# Side-chain edits in a minibinder against a Sphingobium antitoxin-like protein

The target was the antitoxin Xre/MbcA/ParS-like toxin-binding domain-containing protein from Sphingobium.

Target sequence: MSILIKRAGRRFDGPYLSSDQIERQGHILELAIARLGSQGAIAFLNGEEPGLGGRPLDIAVKSSSGLEAVKRILEEL

Starting binder: MSELEKLKKLSRKELEEILKVFREGLDYLEKLIVEYGISEKEAKEQLDMFEDWIDQFANLIKKDPEPAVKKAFHMFILFKALKNVVEEKIKKKQ

This is the structural model for those sequences.
Amino acid sequence: MSILIKRAGRRFDGPYLSSDQIERQGHILELAIARLGSQGAIAFLNGEEPGLGGRPLDIAVKSSSGLEAVKRILEEL
Amino acid sequence: MSELEKLKKLSRKELEEILKVFREGLDYLEKLIVEYGISEKEAKEQLDMFEDWIDQFANLIKKDPEPAVKKAFHMFILFKALKNVVEEKIKKKQ
């Protein structure tokens, strides 16, 4: 089925995350769940946020300033 | 001993077993989505995120197993959250 076939040849050399990126990724997940619950957190982190110029999860992982920007938006929700 | 300190003692072999569990979990959720006719677009985007995390975890085990333990902890949190979302969608369709 098409959903499961995606892993053939596309993600085997996927992005390597530094220890800091892994920590930011987990940290923002925990904060989003605490603030929004399971459904809200997944929708927020995986959606498009106009003020960020991209997916909140990606922005938070990319840099510490990105993490702080996403945290500020979470705190206002 | 803190829960995080206990996780830091996992061997590469134990991490590989956890990777297998995550892959089985993804397959399970995808089968539920198909079986119950849940919206494929929304569900696919959410499961793609978990699959990305699985790929990241697999790479960490190969190259840098120490941060992989913390990653596994957060992946269990994400999996539980996704399972809750899928189960609620199934409940609403019944």
């Amino acid at each position: 089925m098409s959903i499961l076939i995606k892993r053939a040849g596309r993600r085997f050399d996927g992005p390597y995350l530094s220890s800091d990126q892994i920590e930011r990724q987990g940290h923002i997940l925990e904060l989003a769940i605490a603030r929004l619950g399971s459904q809200g957190a997944i929708a927020f982190l995986n959606g498009e946020e106009p003020g960020l110029g991209g997916r909140p999860l990606d922005i938070a992982v990319k840099s510490s300033s990105g993490l702080e920007a996403v945290k500020r938006i979470l705190e206002e929700l | 001993m803190s829960e995080l300190e206990k996780l830091k003692k996992l061997s590469r072999k134990e991490l590989e077993e956890i990777l297998k569990v995550f892959r089985e979990g993804l397959d399970y959720l995808e089968k539920l989505i198909v079986e119950y006719g849940i919206s494929e677009k929304e569900a696919k985007e959410q499961l793609d995120m978990f699959e990305d995390w699985i790929d990241q975890f697999a790479n960490l085990i190969k190259k840098d197993p120490e941060p992989a333990v913390k990653k596994a902890f957060h992946m269990f949190i994400l999996f539980k959250a996704l399972k809750n979302v899928v189960e609620e969608k199934i409940k609403k369709k019944q």

All structures and all gains, losses and ties in binding described here were estimated by computation, and none was measured.

## Leu60Phe

The interaction made by the Leu60Phe mutant was predicted to lose much of its strength against the incumbent, at this stage the starting binder. Leu60, in the binder's third helix, had rested against target Ile22. With phenylalanine, the complex could not be modelled reliably. A rigid ring may have been too bulky for the space, although no specific clash could be identified.

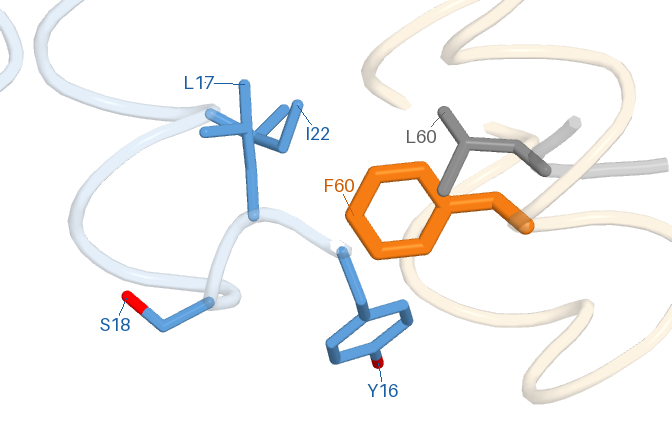
Leu60Phe near target Tyr16, Leu17 and Ile22, with the old side chain in gray, the new one in orange and the target's residues in blue. These views use one predicted model apiece and draw its polar contacts as dashes; the text follows the consensus of the predictions, so the two can differ.

## Lys63Val

The Lys63Val mutant was predicted to bind about as well as the incumbent, and the edit was not kept. Lys63, at the end of the third helix, had only grazed target Tyr16, whereas valine lay against it. Nonpolar contact with a tyrosine is generally favorable, but at this peripheral site it apparently added little.

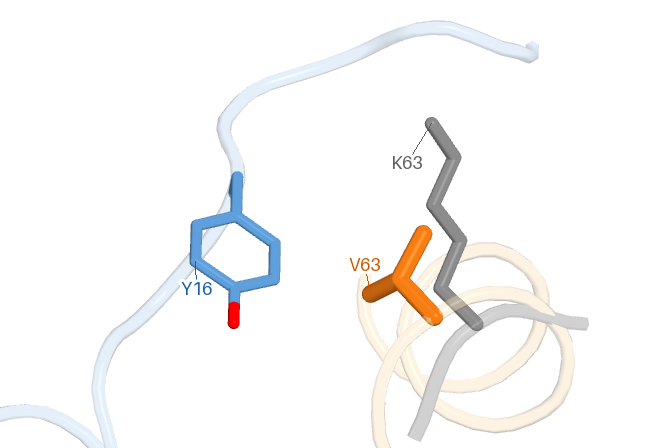
Lys63Val beside target Tyr16.

## Asn59Asp

With Asn59Asp, the complex was expected to be less stable. Asn59, in the binder's third helix, had touched target Tyr16 and formed a hydrogen bond to the backbone of target Gly14. Aspartate preserved the tyrosine contact but lost the bond. An amide can donate hydrogen to a backbone carbonyl and a carboxylate cannot, which probably accounted for the decline.

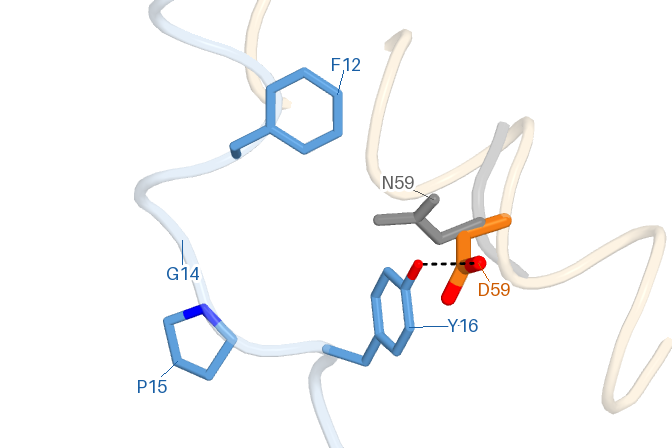
Asn59Asp beside target Gly14, Pro15 and Tyr16.

## Glu30Gln

The modelled interaction of the Glu30Gln mutant matched the incumbent's strength, and glutamate stayed. The binder's Glu30, in its second helix, had leaned on target Leu4, while glutamine found no lasting partner. Neither the charge nor this contact near the target's amino terminus seemed to matter much.

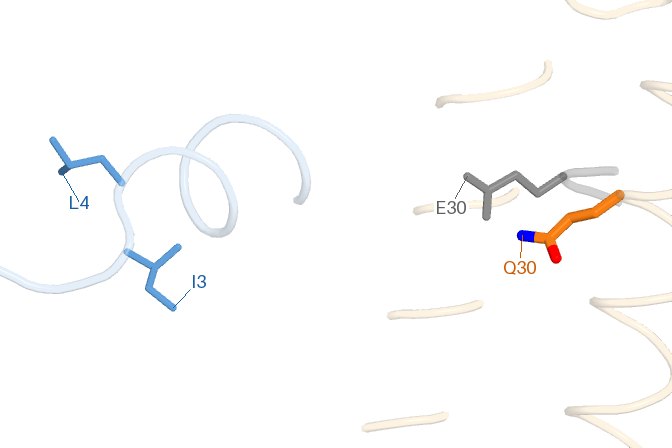
Binder edit Glu30Gln near target Ile3 and Leu4.

## Leu60Trp

The Leu60Trp mutant was predicted to bind far worse. The contact between binder Leu60 and target Ile22 gave way to a complex with no dependable arrangement, as it had with phenylalanine. The shared result suggested that this site suited a compact aliphatic side chain better than an aromatic ring.

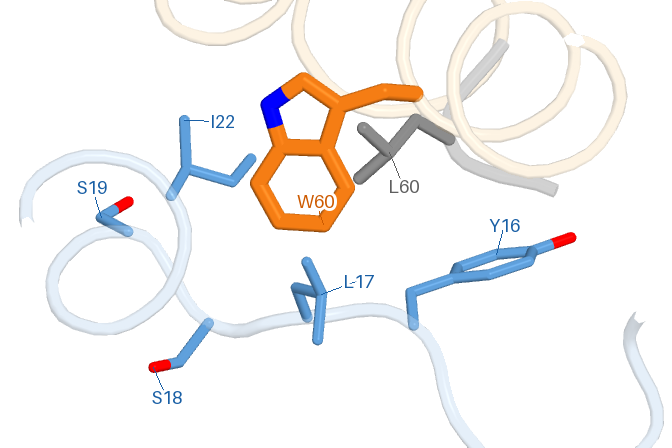
Leu60Trp near target Tyr16, Leu17 and Ile22.

## Lys71Tyr

Lys71Tyr lowered the computed stability of the complex. Lys71, in the binder's fourth helix, had lain along target Ile22 and hydrogen-bonded to target Gln25. Tyrosine touched both and also reached target Leu17, but formed no hydrogen bond.

Nearby, binder Gln56 lost its contact with Leu17 and its own bond to Gln25, while binder His74 gained a contact with Ile22 but lost its bond to target Glu30. The ring appeared to have bought nonpolar contact at the expense of more valuable polar pairings.

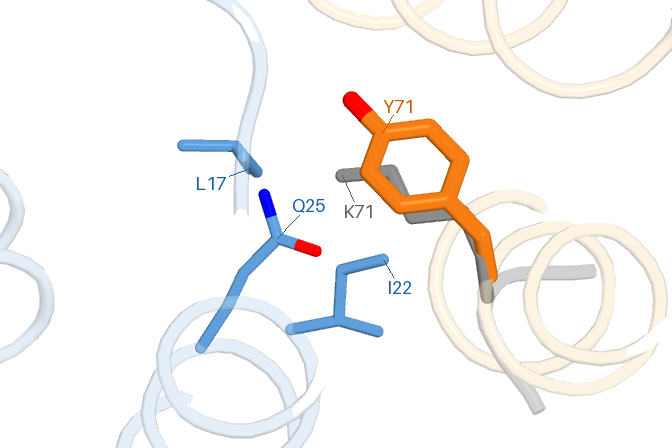
Lys71Tyr among target Leu17, Ile22 and Gln25.

## His74Asn

The interaction made by the His74Asn mutant gained predicted strength, and this design became the incumbent. His74, in the fourth helix, had touched target Gly26 and Glu30 and hydrogen-bonded to the latter. Asparagine stayed against Gly26 but bonded instead to target Gln25 and the backbone of target Ile22. Glycine leaves a helix backbone exposed, and a short amide, able both to donate and to accept hydrogen bonds, probably fitted that shallow surface well.

Binder Lys70 also came into contact with Ile22. The gain survived several losses in this model: the contacts of binder Met49 with target Ile42 and of binder Asn59 with target Tyr16, and the bond from binder Gln56 to Gln25.

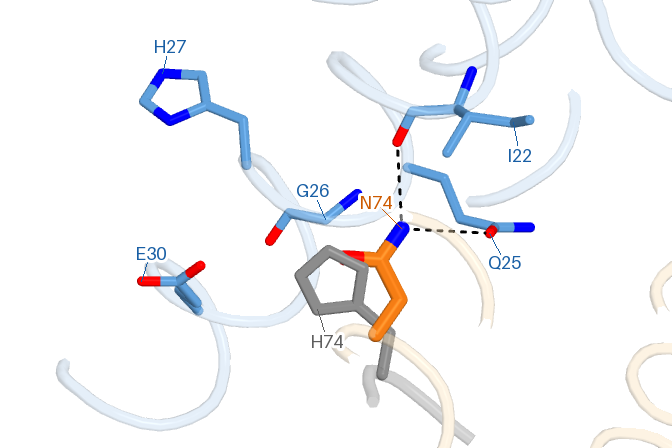
His74Asn beside target Ile22, Gln25, Gly26 and Glu30.

## Asn84Glu

The Asn84Glu mutant was predicted to bind better, so the incumbent now carried His74Asn + Asn84Glu. Asn84, late in the fourth helix, had already hydrogen-bonded to target Ser38. Glutamate kept a bond to that serine and also settled against it. Its extra methylene may have allowed a closer fit, and a carboxylate is a good acceptor for a serine hydroxyl.

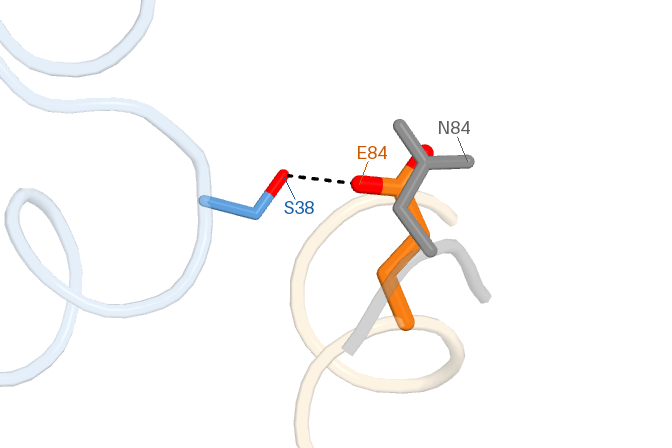
Asn84Glu beside target Ser38.

## Pro67Lys

With Pro67Lys, the complex was expected to be much less stable. Pro67, at the start of the fourth helix, had merely brushed target Ser19 and Ile22. Lysine did more, touching target Ser18 and Ile22 and bonding to the backbone of target Leu17.

However, binder Leu60 and Lys70 both lost hold of Ile22, and binder Gln56 parted from Leu17. The long side chain may have displaced its neighbors, or the proline may have been needed to shape the start of the helix.

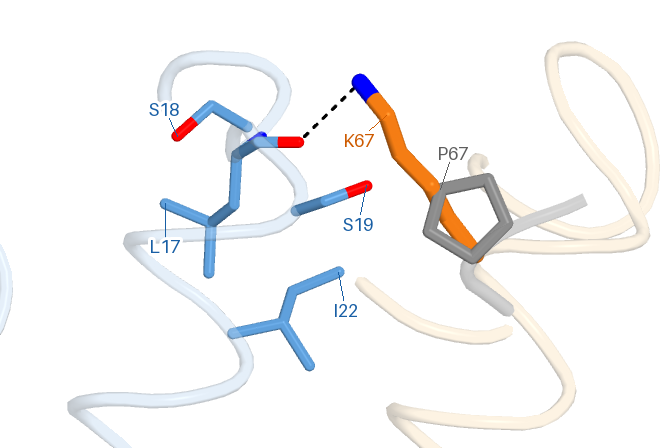
Pro67Lys near target Leu17, Ser18, Ser19 and Ile22.

## Val85Ile

The interaction made by the Val85Ile mutant kept the incumbent's predicted strength, and the edit was not adopted. Val85, in the fourth helix, had rested on target Ser38 and Gln39, and isoleucine extended this patch to target Ile42. Elsewhere, the backbone hydrogen bond between binder Glu45 and target Asn46 disappeared, as did the contacts of binder Met49 with target Leu57 and binder Gln56 with target Leu17. The gain and losses may have cancelled.

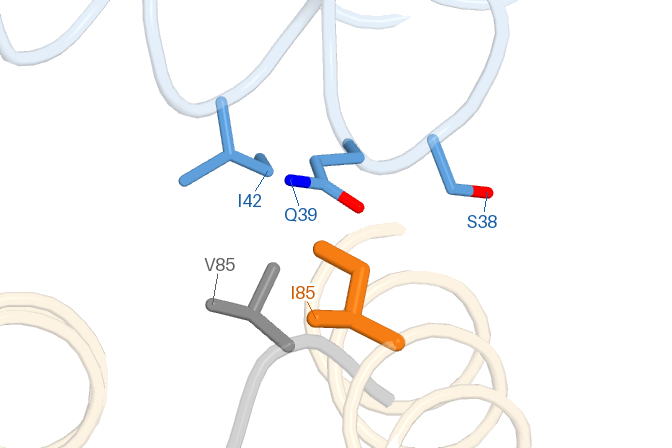
Val85Ile beside target Ser38, Gln39 and Ile42.

## Leu60Phe on the His74Asn + Asn84Glu background

This Leu60Phe mutant was predicted to bind far worse than the incumbent. Here the ring could be placed: it kept leucine's contact with target Ile22 and spread onto target Tyr16 and Leu17, while binder Gln56 lost contact with Leu17. Crowding of the glutamine was one possible cause. In both backgrounds, the predictions preferred leucine to a larger aromatic residue.

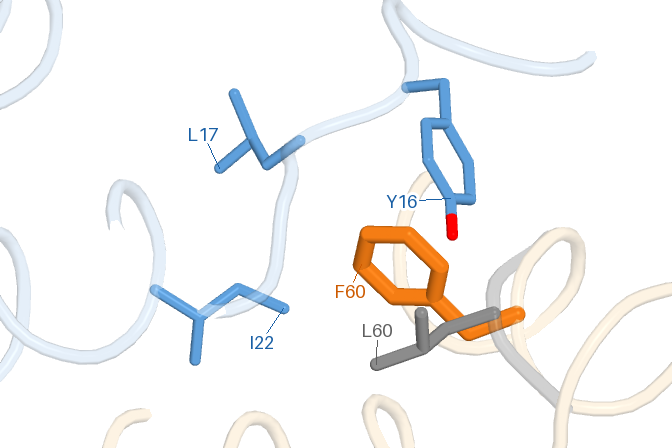
Leu60Phe among target Tyr16, Leu17 and Ile22.

## Trp53Phe

Trp53Phe left the computed stability of the complex about where it was, and tryptophan was retained. In the binder's third helix, either ring lay against target Gln25, Leu29 and Leu57, although with phenylalanine binder Ile77 and Leu78 no longer touched Leu29. This largely hydrophobic site seemed content with an aromatic face and had no evident need for the indole nitrogen.

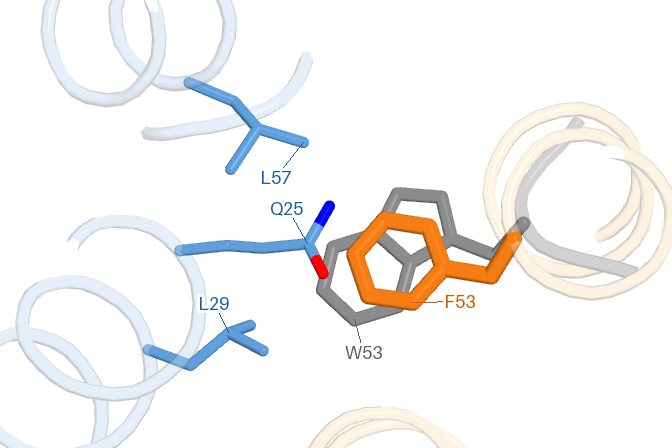
Trp53Phe among target Gln25, Leu29 and Leu57.

## Asn74Gln

The modelled interaction of the Asn74Gln mutant was far weaker than the incumbent's. Glutamine still touched target Gly26 but lost asparagine's hydrogen bonds to target Gln25 and the Ile22 backbone, and the binder shifted on the target. Binder Trp53 left target Leu57, and binder Lys70 exchanged Ile22 for a salt bridge with target Glu23. Binder Glu30 also met target Leu4.

Both side chains end in an amide, so reach was the likely difference. The added methylene presumably carried the amide past its partners.

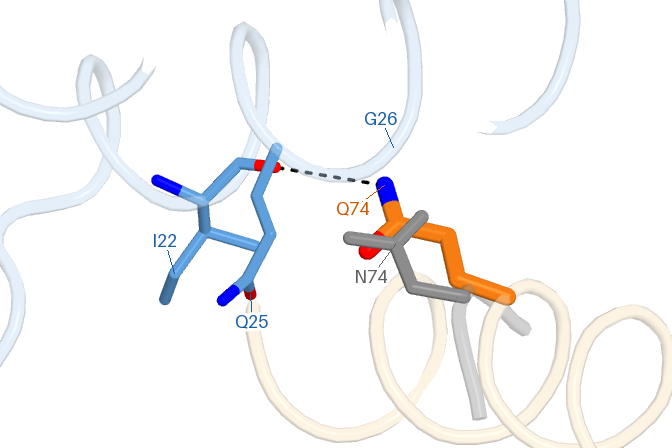
Asn74Gln beside target Ile22, Gln25 and Gly26.

## Gln56Leu

The Gln56Leu mutant was predicted to bind far worse. In the incumbent, Gln56 of the third helix lay against target Leu17 and once again hydrogen-bonded to target Gln25. Leucine made no persistent contact with the target, and binder Leu60 also came away from target Ile22. The site apparently favored a side chain with both a nonpolar stem and a polar tip, a combination that leucine could not supply.

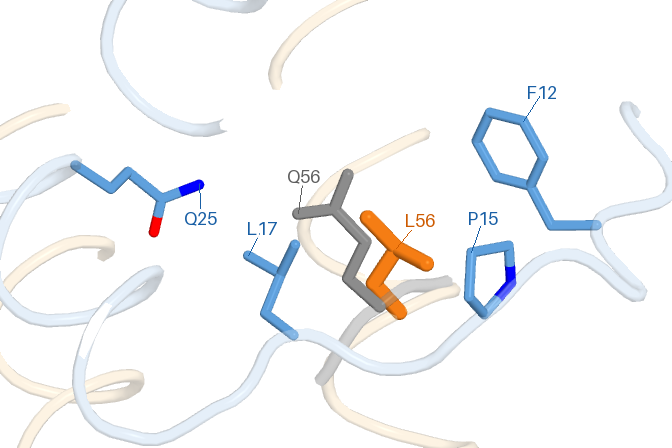
Gln56Leu near target Leu17 and Gln25.

## Leu78Met

With Leu78Met, the complex was expected to be less stable. Leu78, in the fourth helix, had bridged target Leu29 and Ile42, whereas methionine touched only Leu29. The backbone bond between binder Glu45 and target Asn46 was lost too, along with the contact of binder Gln56 with target Leu17. Branched leucine probably filled this hydrophobic gap better than a slender, flexible chain.

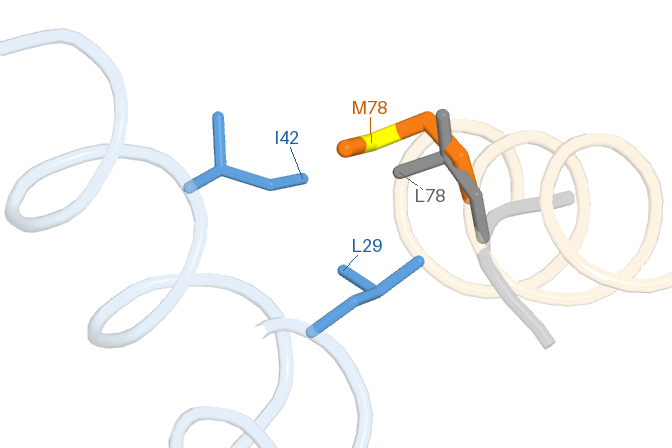
Leu78Met beside target Leu29 and Ile42.

## Asp64Ala

The interaction made by the Asp64Ala mutant held its predicted strength, and the incumbent was unchanged. Position 64 lay in the loop between the binder's third and fourth helices, where aspartate and alanine alike only skimmed target Tyr16. The carboxylate seemed to contribute little to recognition.

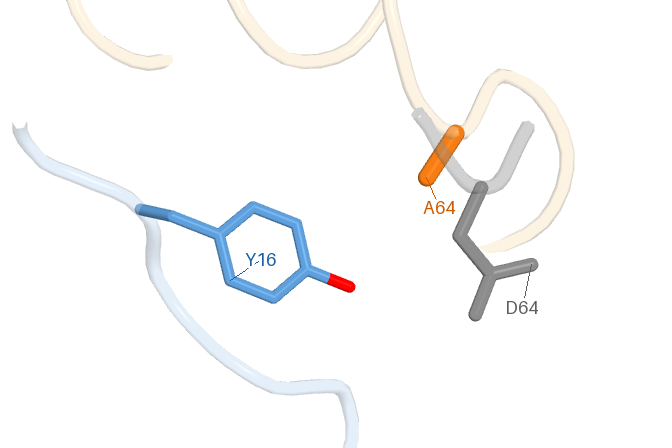
Asp64Ala near target Tyr16.

## Ala81Ile

The Ala81Ile mutant was predicted to bind much worse. Ala81, in the fourth helix, had sat against target Ser38. Isoleucine reached target Ile33 and Ile42 as well, but binder Leu78 lost contact with target Leu29. Although the new partners were chemically suitable, the larger, branched side chain may have acted as a wedge where the helices needed to approach closely.

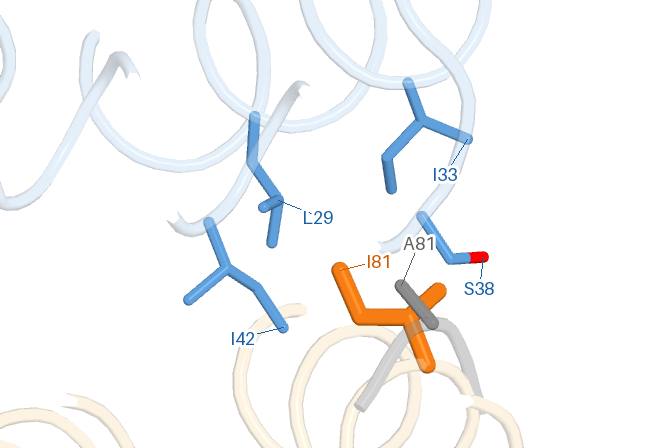
Ala81Ile among target Leu29, Ile33, Ser38 and Ile42.

## Ile77Met

With Ile77Met, the modelled complex was about as stable as before, and isoleucine stayed. Ile77, in the fourth helix, had covered target Leu29 and Glu30. Methionine kept these contacts and added target Gly26, while binder Leu78 lost its contact with Leu29. Position 77 thus tolerated a flexible hydrophobic chain. Because Leu78 had lost the same contact in the Ala81Ile mutant, that loss alone was unlikely to explain the earlier large decline.

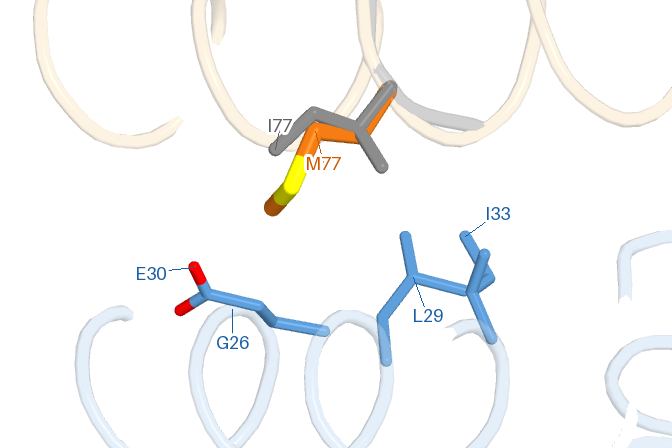
Ile77Met beside target Gly26, Leu29 and Glu30.

## Asp64Ile

The interaction made by the Asp64Ile mutant lost much of the incumbent's predicted strength. The faint contact of this binder loop position with target Tyr16 vanished. So did the backbone bond between binder Glu45 and target Asn46, and the contacts of binder Met49 with target Leu57 and binder Gln56 with target Leu17.

The same distant losses had been harmless with Val85Ile, so the contacts did not explain the result well. Since alanine was tolerated here, a bulky, beta-branched residue may have strained the loop.

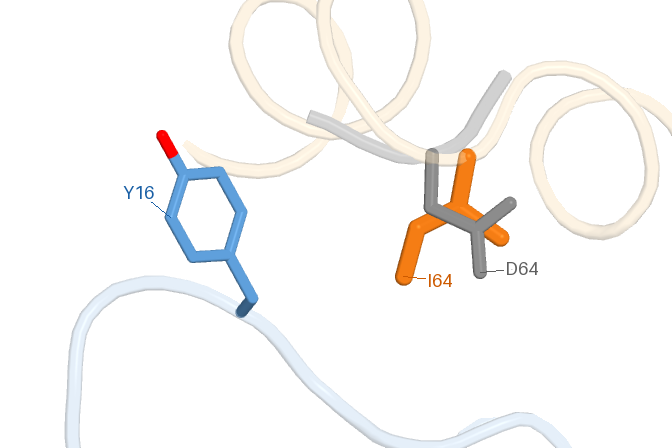
Asp64Ile near target Tyr16.

## The best design and what the target favored

The best design carried His74Asn + Asn84Glu. It was predicted to bind better than the starting binder, and its interface was modelled with confidence.

Final binder: MSELEKLKKLSRKELEEILKVFREGLDYLEKLIVEYGISEKEAKEQLDMFEDWIDQFANLIKKDPEPAVKKAFNMFILFKALKEVVEEKIKKKQ

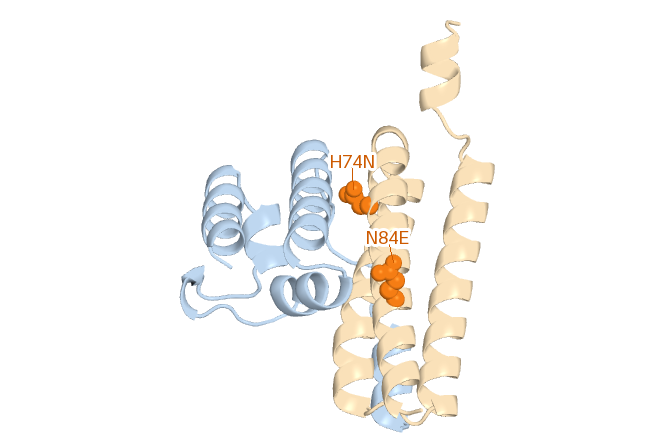
The whole final complex, with the target in pale blue, the binder in pale orange and the side chains that differ from the start as orange spheres.

The predictions favored an interface built from the binder's third and fourth helices, with a polar cluster around target Gln25. This called for a short amide at binder position 74, where asparagine also reached the target's backbone, together with Gln56 and Lys71 as hydrogen-bonding partners. At the margins, glutamate at binder position 84 suited target Ser38, and asparagine was preferred to aspartate at binder position 59.

The hydrophobic surface favored matched sizes. On the binder, this meant leucine at 60 against target Ile22, leucine at 78 between target Leu29 and Ile42, and a small alanine at 81. There was more latitude at 53 (tryptophan or phenylalanine), 77 (isoleucine or methionine) and 85 (valine or isoleucine). Binder Gln46, Met49 and Leu82 also met target Ile42, and binder Asp48 formed a salt bridge with target Arg7, but these positions were never varied.

The predictions argued against aromatic rings at binder positions 60 and 71, leucine at 56, a longer amide at 74, methionine at 78, isoleucine at 64 or 81, and lysine in place of Pro67. Larger side chains often touched more of the target while disturbing their neighbors, and the modelled gains came instead from polar groups of suitable reach.